The surface this binder covers is mostly helical, with a stretch of leucine, isoleucine and valine side chains bordered by charged residues and a loop bearing a phenylalanine. It belongs to an RNA polymerase sigma-70 factor from Sphingobacteriaceae, and the binder is a 65-residue minibinder with two helices. All structures and binding outcomes here are computed, not measured.

Target sequence: MTAYSTYTDQEITTFLKEGDQLAFTEIYNRYSGLLYAYAFKLTADRDVTKDMTQELFISLWDNRSELELKTSLSAYLYTAIRYKFLKQVAHQKVKAGYAEKFLQTFESGISSTEDYIEEKDLIRTVEKLVSELPPKMARAFVMSKLEFRTHQEIAEELNISEKTVKNLISQAAVQLKPKIGLSLLTVILFS

Starting binder: MLPFFDEEDYKEFKEFMREFAERNKEEYKRVLEETGSEQAAASLIVRNSIKAIIRFLKQFIKRNQ

The two are predicted to dock like this:
């Protein structure tokens, strides 16, 4: 608990920019564990994660006077940690290694004990889950999330309003996310 | 967006998926006519799209080795 424990992120950021060390400590207390957990999901390496997280907070302090929040402090910090990860994996071989690790982690979330996943087993799982949606909802979701069509393009093809498209996709996501967990759709939709 | 994709990787992936999906409209119609089932048509598109994603990722891994 610090002097700033009840202050908003916006208020604390203002004090941080003025060089207030207690404001920095409060930001660290609020976010260090969350950012560590997020970074560890990316790297699967405790030493690399620790270094990335420490480097992020050092950079935050060093550049505090020039800090400009375009959104929230939370969004800024998560974006910054992702950017540091991308800089670390700039080499093509390192990118391939992380992609392989994500495919393996992704596939193990579908198979509990027999740790191989065939392409068709993953496909069957996602097919089954999508087939449980009403047809128009399933179609809107696939066009948006797997084919990267705009809401306008989907609305025109399905002969419905863009508002209805947005609602169908949102409803599909709510219904599918708990059933899919760490599967292919979660990987595609969010990092 | 996958965490190991930079902006160029994501742009390439999105373009690949949009190009792959160009045939989905015709396939949807064909399956709907053959089966009478919108669910079967949607299932085919899901299956083909996921195969394309896996293919893209495998090619991404290979070319970055």
């Amino acid at each position: 608990m610090t002097a700033y424990s009840t202050y908003t992120d916006q208020e604390i950021t203002t004090f941080l920019k003025e060089g207030d060390q207690l404001a920095f400590t409060e930001i660290y207390n609020r976010y260090s564990g969350l950012l560590y957990a997020y970074a560890f999901k990316l790297t699967a390496d405790r030493d690399v994660t620790k270094d990335m997280t420490q480097e992020l907070f050092i950079s935050l302090w060093d550049n505090r006077s020039e800090l400009e929040l375009k959104t929230s402090l939370s969004a800024y910090l998560y974006t910054a940690i992702r950017y540091k990860f991308l800089k670390q994996v700039a080499h093509q071989k390192v990118k391939a290694g992380y992609a392989e690790k994500f495919l393996q982690t992704f596939e193990s979330g579908i198979s509990s004990t027999e740790d191989y996943i065939e392409e068709k087993d993953l496909i069957r799982t996602v097919e089954k889950l999508v087939s449980e949606l009403p047809p128009k909802m399933a179609r809107a979701f696939v066009m948006s999330k797997l084919e990267f069509r705009t809401h306008q393009e989907i609305a025109e093809e399905l002969n419905i309003s863009e508002k209805t498209v947005k609602n169908l996709i949102s409803q599909a996501a709510v219904q599918l996310k708990p059933k899919i967990g760490l599967s292919l759709l979660t990987v595609i939709l969010f990092s | 967006m996958l965490p190991f994709f930079d902006e160029e990787d994501y742009k390439e992936f999105k373009e690949f998926m949009r190009e792959f999906a160009e045939r989905n409209k015709e396939e949807y119609k064909r399956v709907l006519e053959e089966t009478g089932s919108e669910q079967a048509a949607a299932s085919l598109i899901v299956r083909n799209s996921i195969k394309a994603i896996i293919r893209f990722l495998k090619q991404f891994i290979k070319r970055n080795q």

Each design edits the parent, meaning the best binder so far. Residues belong to the binder unless marked as the target's.

## Design 1: Phe13Val + Ala21Val

On the first helix, Phe13 rests against target Phe148 and Ala21 against target Glu147. Is predicted binding preserved, improved, or reduced when both become valine? Greatly reduced.

Val21 still meets target Glu147, but Val13 contacts target Ile188 and the binder shifts. Losing the aromatic contact may be responsible, as may placing two β-branched residues in a helix.

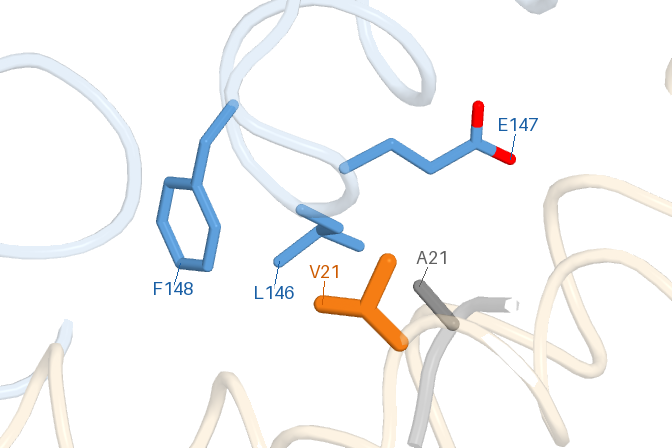
Ala21Val beside target Leu146, Glu147 and Phe148, with the old side chain gray, the new one orange and target residues blue. These views use one predicted model apiece and draw its polar contacts as dashes; some don't hold up in repeat predictions, and the text doesn't count them.

## Design 2: Arg18Asn + Asn64Glu

Arg18 lies against target Phe148, hydrogen-bonds to its backbone and forms a salt bridge with target Glu153. Asn64 touches target Gln92. Does this variant retain less predicted affinity than the parent? Yes, it retains less.

Asn18 only grazes target Phe148, while Glu64 meets target Lys95 and Ala96. Asparagine is probably too short to replace arginine, and it lacks the charge, though neither edit is tested alone.

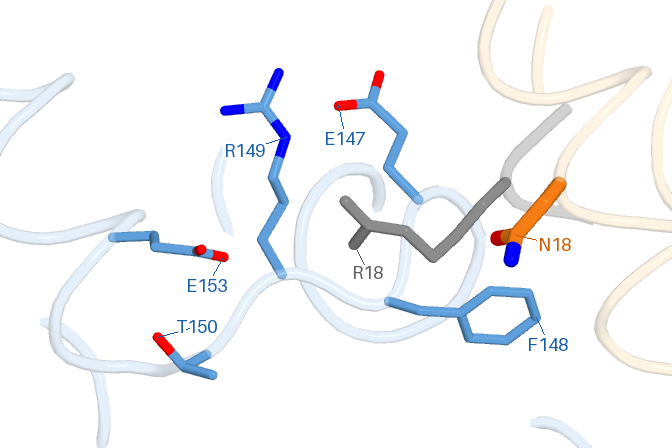
Arg18Asn with target Phe148, Arg149 and Glu153.

## Design 3: Ile50Met + Phe60Gly

On the second helix, Ile50 sits against target Ile123 and Val126, and Phe60 against target Lys95 and Ala99. Do these edits damage modelled binding? They do, severely.

The binder cannot be placed reliably, so its contacts are unknown. Glycine removes a large side chain and tends to destabilize helices, and flexible methionine may also fit less well.

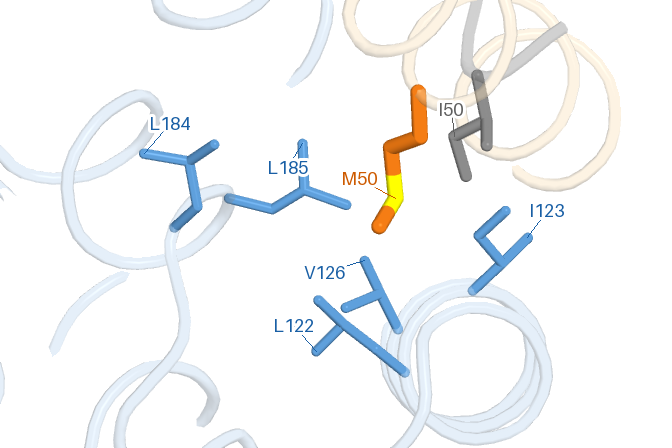
Ile50Met with target Leu122, Ile123 and Val126.

## Design 4: Met1Ile + Gln65Met

At the chain's ends, Met1 shares a backbone hydrogen bond with target Ser191, and Gln65 brushes target Ala96 and Glu100. Should this pair be avoided? Yes, predicted binding drops.

Ile1 still bonds to target Ser191, and Met65 finds no lasting partner. Farther off, Arg18 loses its packing against target Phe148 and Asn24 leaves target Glu147. The local contacts offer little explanation.

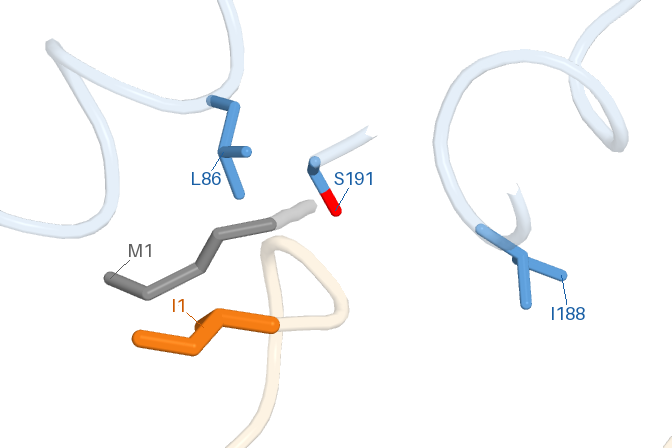
Met1Ile near target Leu86, Ile188 and Ser191.

## Design 5: Ser43Arg + Lys58Thr

Ser43 lightly touches target Glu127, while Lys58 has no consistent partner. Is binding expected to hold, improve, or fall after these edits? It is expected to fall sharply.

No dependable binding arrangement emerges. Arginine might crowd the interface at position 43, or threonine might weaken the helix, but there are no contacts to settle the matter.

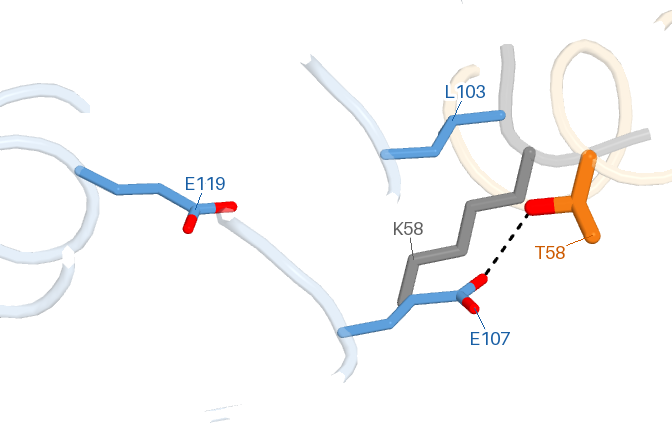
Lys58Thr with target Leu103, Glu107 and Glu119.

## Design 6: Ala42Thr + Ile45Met

Ala42 makes no sustained contact, and Ile45 leans on target Val142. Does this variant have less computed affinity than the parent? No, it holds more, and it becomes the new parent.

Thr42 reaches target Ala138 and Val142, while Met45 only skims target Val142 and Glu147. Threonine plausibly fills space that alanine leaves open, although the gain belongs to the pair.

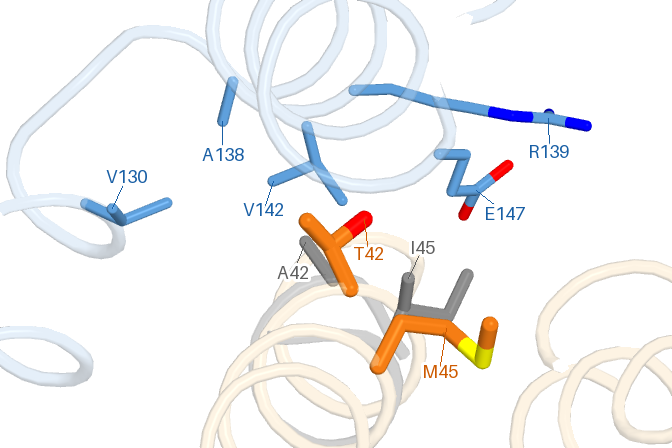
Ala42Thr + Ile45Met beside target Ala138, Val142 and Glu147.

## Design 7: Arg47Trp + Lys58Thr

Arg47 lies along target Ile123 and forms a salt bridge with target Glu127. In this parent, Lys58 touches target Leu103 and pairs with target Glu107. Does replacing both harm predicted binding? It does, and badly.

The binder shifts, Trp47 lands on target Ala90 and Val126, and Thr58 loses touch. The missing salt bridges are a likely cause. Lys58Thr also appears in design 5, so tryptophan cannot take all the blame.

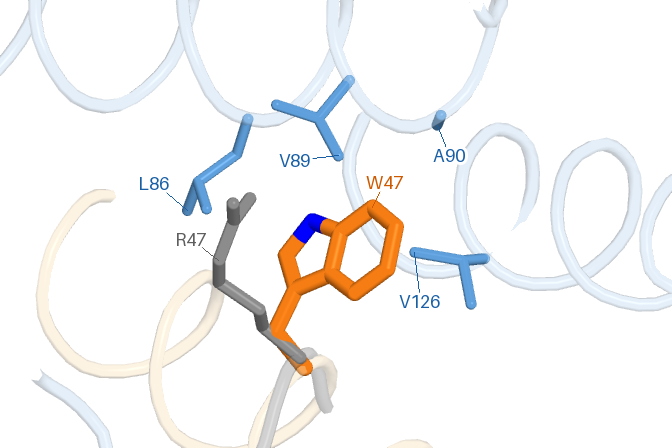
Arg47Trp near target Ala90 and Val126, with the old binder overlaid on the new pose.

## Design 8: Phe13Tyr + Gln39Leu

Phe13 contacts target Phe148, and Gln39 contacts target Ser131. Should these edits be avoided? Not necessarily; they are predicted to be about neutral, and the parent stays.

Both new residues keep the old partners, and Val46 gains contact with target Val142. Tyrosine retains the aromatic ring, which probably explains why it stays on target Phe148 where valine does not.

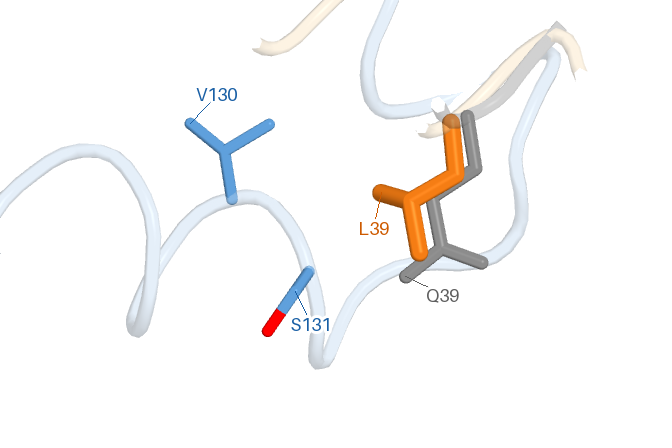
Gln39Leu beside target Val130 and Ser131.

## Design 9: Phe4Met + Thr42Leu

Phe4 nestles among target Tyr98, Ala99 and Phe102, while Thr42 meets target Ala138 and Val142. Is modelled binding preserved, improved, or reduced following these edits? Reduced.

Met4 keeps the same neighbours, but the binder's Leu42 touches target Ala138 and Arg139, giving up target Val142. Leucine may be too bulky here, or methionine may be a poor substitute for a ring among aromatic neighbours.

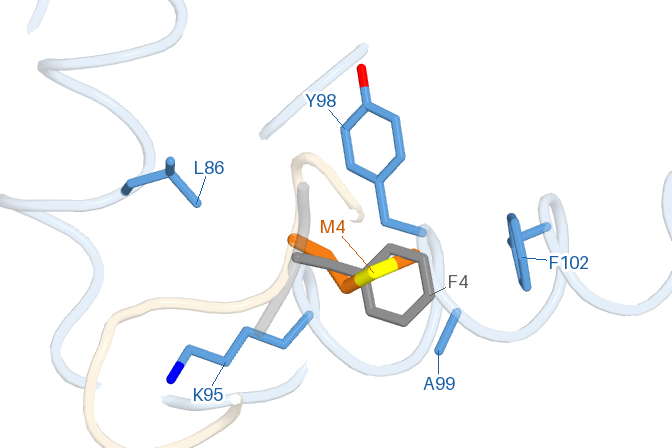
Phe4Met with target Tyr98, Ala99 and Phe102.

## Design 10: Phe13Tyr + Met17Ile

Phe13 and Met17, a helical turn apart, both press on target Phe148. Does this variant retain less predicted affinity than the parent? No, it retains about the same, and the edits are not kept.

Both replacements stay on target Phe148, and Ile17 also reaches target Glu147. Ser43 and Val46 add contacts elsewhere without a clear benefit. The target's ring seems to accept either set of similar neighbours.

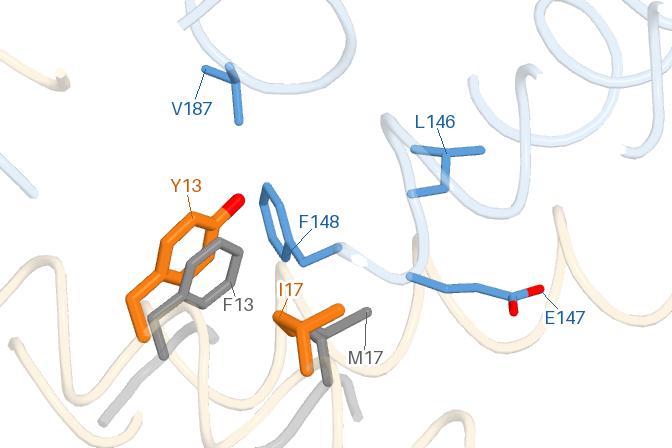
Phe13Tyr + Met17Ile around target Glu147 and Phe148.

## Design 11: Phe13Tyr + Ala41Leu

Phe13 again starts against target Phe148, while Ala41 has no regular contact. Does this pairing damage binding in the model? It doesn't; predicted binding improves, and both edits join the parent.

Tyr13 keeps its partner, and Leu41 settles against target Arg139, which Tyr28 releases. Met45 and Val46 pack against target Val142, and Ser43 hydrogen-bonds to target Glu127. Since earlier pairs containing Phe13Tyr are neutral, leucine covering the arginine's nonpolar stem is a plausible explanation, though it is not tested alone.

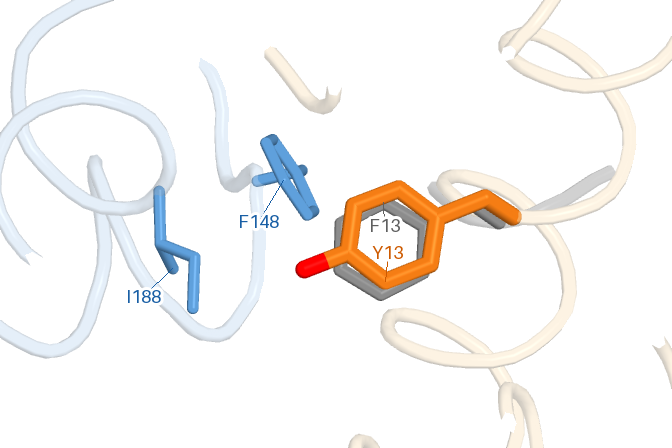
Phe13Tyr with target Phe148 and Ile188.

## Design 12: Met45Ile + Ser49Ala

Met45 now touches target Arg139 and Val142, and Ser49 touches target Leu146. Is this a pair to avoid? Not necessarily; computed binding hardly changes, and the parent stands.

Ile45 contacts target Val142 and Glu147, and Ala49 stays on target Leu146. The serine hydroxyl appears dispensable. Restoring isoleucine without evident cost also hints that methionine is not essential to the gain in design 6.

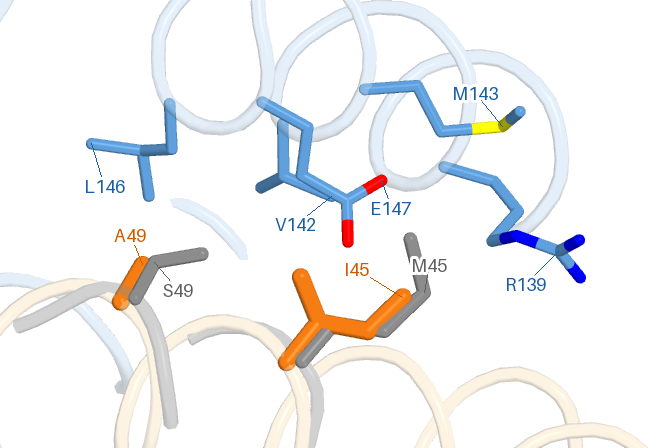
Met45Ile + Ser49Ala beside target Val142, Leu146 and Glu147.

## Design 13: Pro3Tyr + Ser43Lys

Pro3 has no stable partner in this parent, and Ser43 hydrogen-bonds to target Glu127. Do these edits preserve, improve, or reduce predicted binding? They roughly preserve it, and are not carried forward.

Tyr3 finds target Tyr98, while Lys43 lies against target Glu127 without the hydrogen bond. Gain and loss may cancel. Lysine's acceptance here also argues against length at position 43 as the whole explanation for design 5.

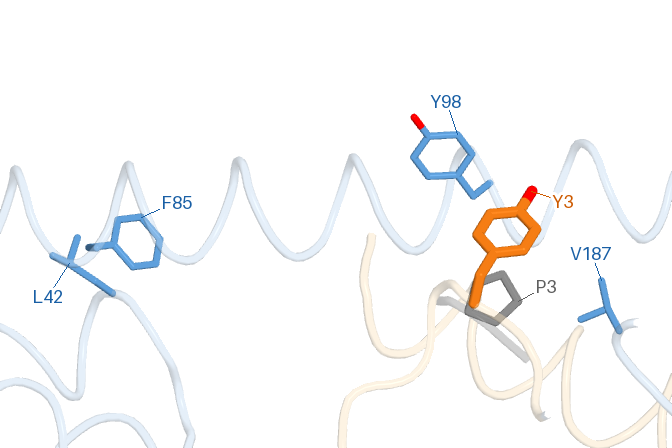
Pro3Tyr near target Phe85, Tyr98 and Val187.

## Design 14: Leu2Ala + Lys14Arg

Leu2 rests on target Phe102, and Lys14 on target Phe148. Is this variant expected to retain less affinity than the parent? No, about the same, so the parent remains.

Arg14 stays on target Phe148, but Ala2 loses contact, the binder shifts, and Phe4 leaves target Tyr98, Ala99 and Phe102. That so little changes overall suggests this placement of the N-terminal loop is optional.

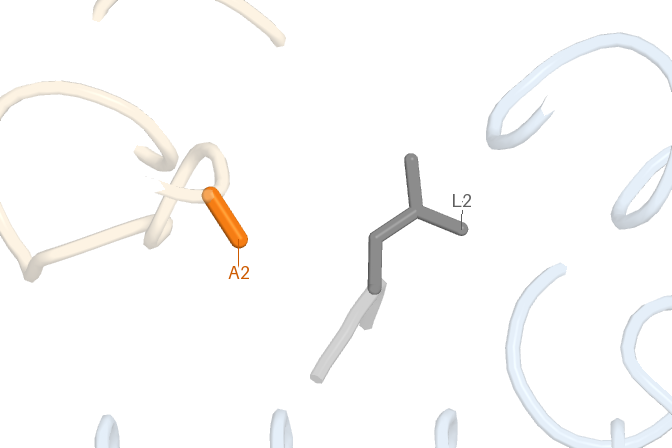
Leu2Ala with the old binder overlaid on the new pose and no target residue near enough to draw.

## Design 15: Met1Asn + Asn64Ala

Met1 hydrogen-bonds through its backbone to target Ser191, and Asn64 grazes target Gln92, Lys93, Lys95 and Ala96. Does editing them hurt? It doesn't; predicted binding is stable, and the parent is unchanged.

Asn1 only brushes target Val187 and Ser191, Ala64 meets target Gln92, and Gln65 loses a hydrogen bond to target Glu100. Such bonds at mobile chain ends probably contribute little.

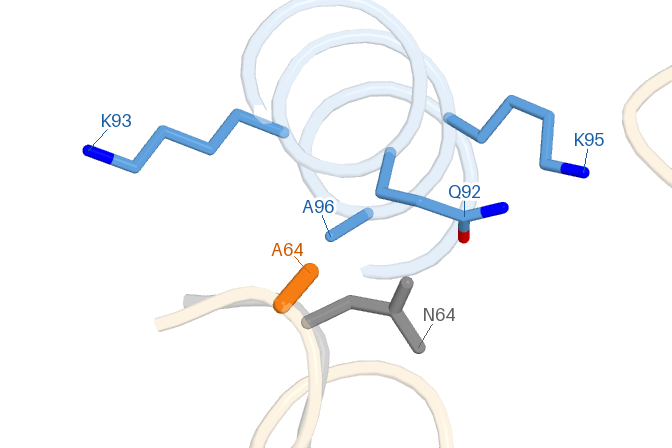
Asn64Ala with target Gln92, Lys93, Lys95 and Ala96.

## Design 16: Tyr10Gln + Asn64Lys

Tyr10 makes glancing contact with target Phe148 and Ser191, as Asn64 does with the target helix around Lys95. Should these edits be avoided? No, they boost predicted binding, and both are kept.

Neither new residue holds a lasting contact. Leu2 also leaves target Phe102, and Asp6 and Asp9 lose their salt bridges to target Lys95. The contacts do not explain this gain.

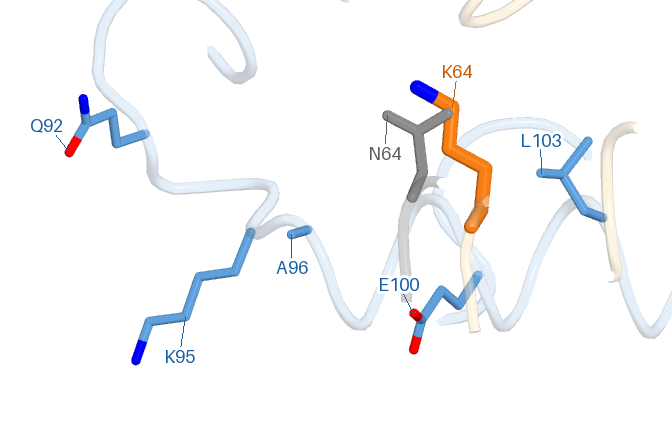
Asn64Lys near target Gln92, Lys95 and Glu100.

## What this target wants

Design 16 is the best overall and is predicted to bind far better than the start, with a confidently modelled interface. It carries Tyr10Gln + Phe13Tyr + Ala41Leu + Ala42Thr + Ile45Met + Asn64Lys.

Final binder: MLPFFDEEDQKEYKEFMREFAERNKEEYKRVLEETGSEQALTSLMVRNSIKAIIRFLKQFIKRKQ

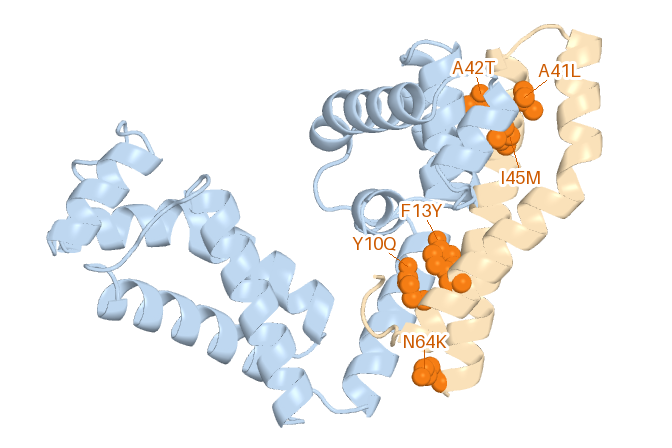
The final complex, with the target pale blue, the binder pale orange and side chains that differ from the start as orange spheres.

On the first helix, the predictions favor surrounding target Phe148 with an aromatic residue at 13, lysine or arginine at 14, and a hydrophobic residue at 17. They also favor arginine at 18, which reaches both the target loop's backbone and target Glu153.

On the second helix, they favor leucine at 41 against target Arg139, a compact threonine at 42 against target Ala138, and methionine or isoleucine at 45 against target Val142. Serine or alanine serves at 49, beside target Leu146. Val46, Ile50 and Ile53 cover nonpolar target residues including Ile123, Val126 and Ile188, while Arg47 supplies a positive charge for target Glu127.

The chain ends tolerate several edits, though not all, and their contacts are a poor guide to the outcome. Because every edit comes in a pair, individual blame is uncertain, but the largest predicted losses argue against removing the rings at 13 and 60, giving up the positive charges at 47 and 58, or putting glycine into an interface helix.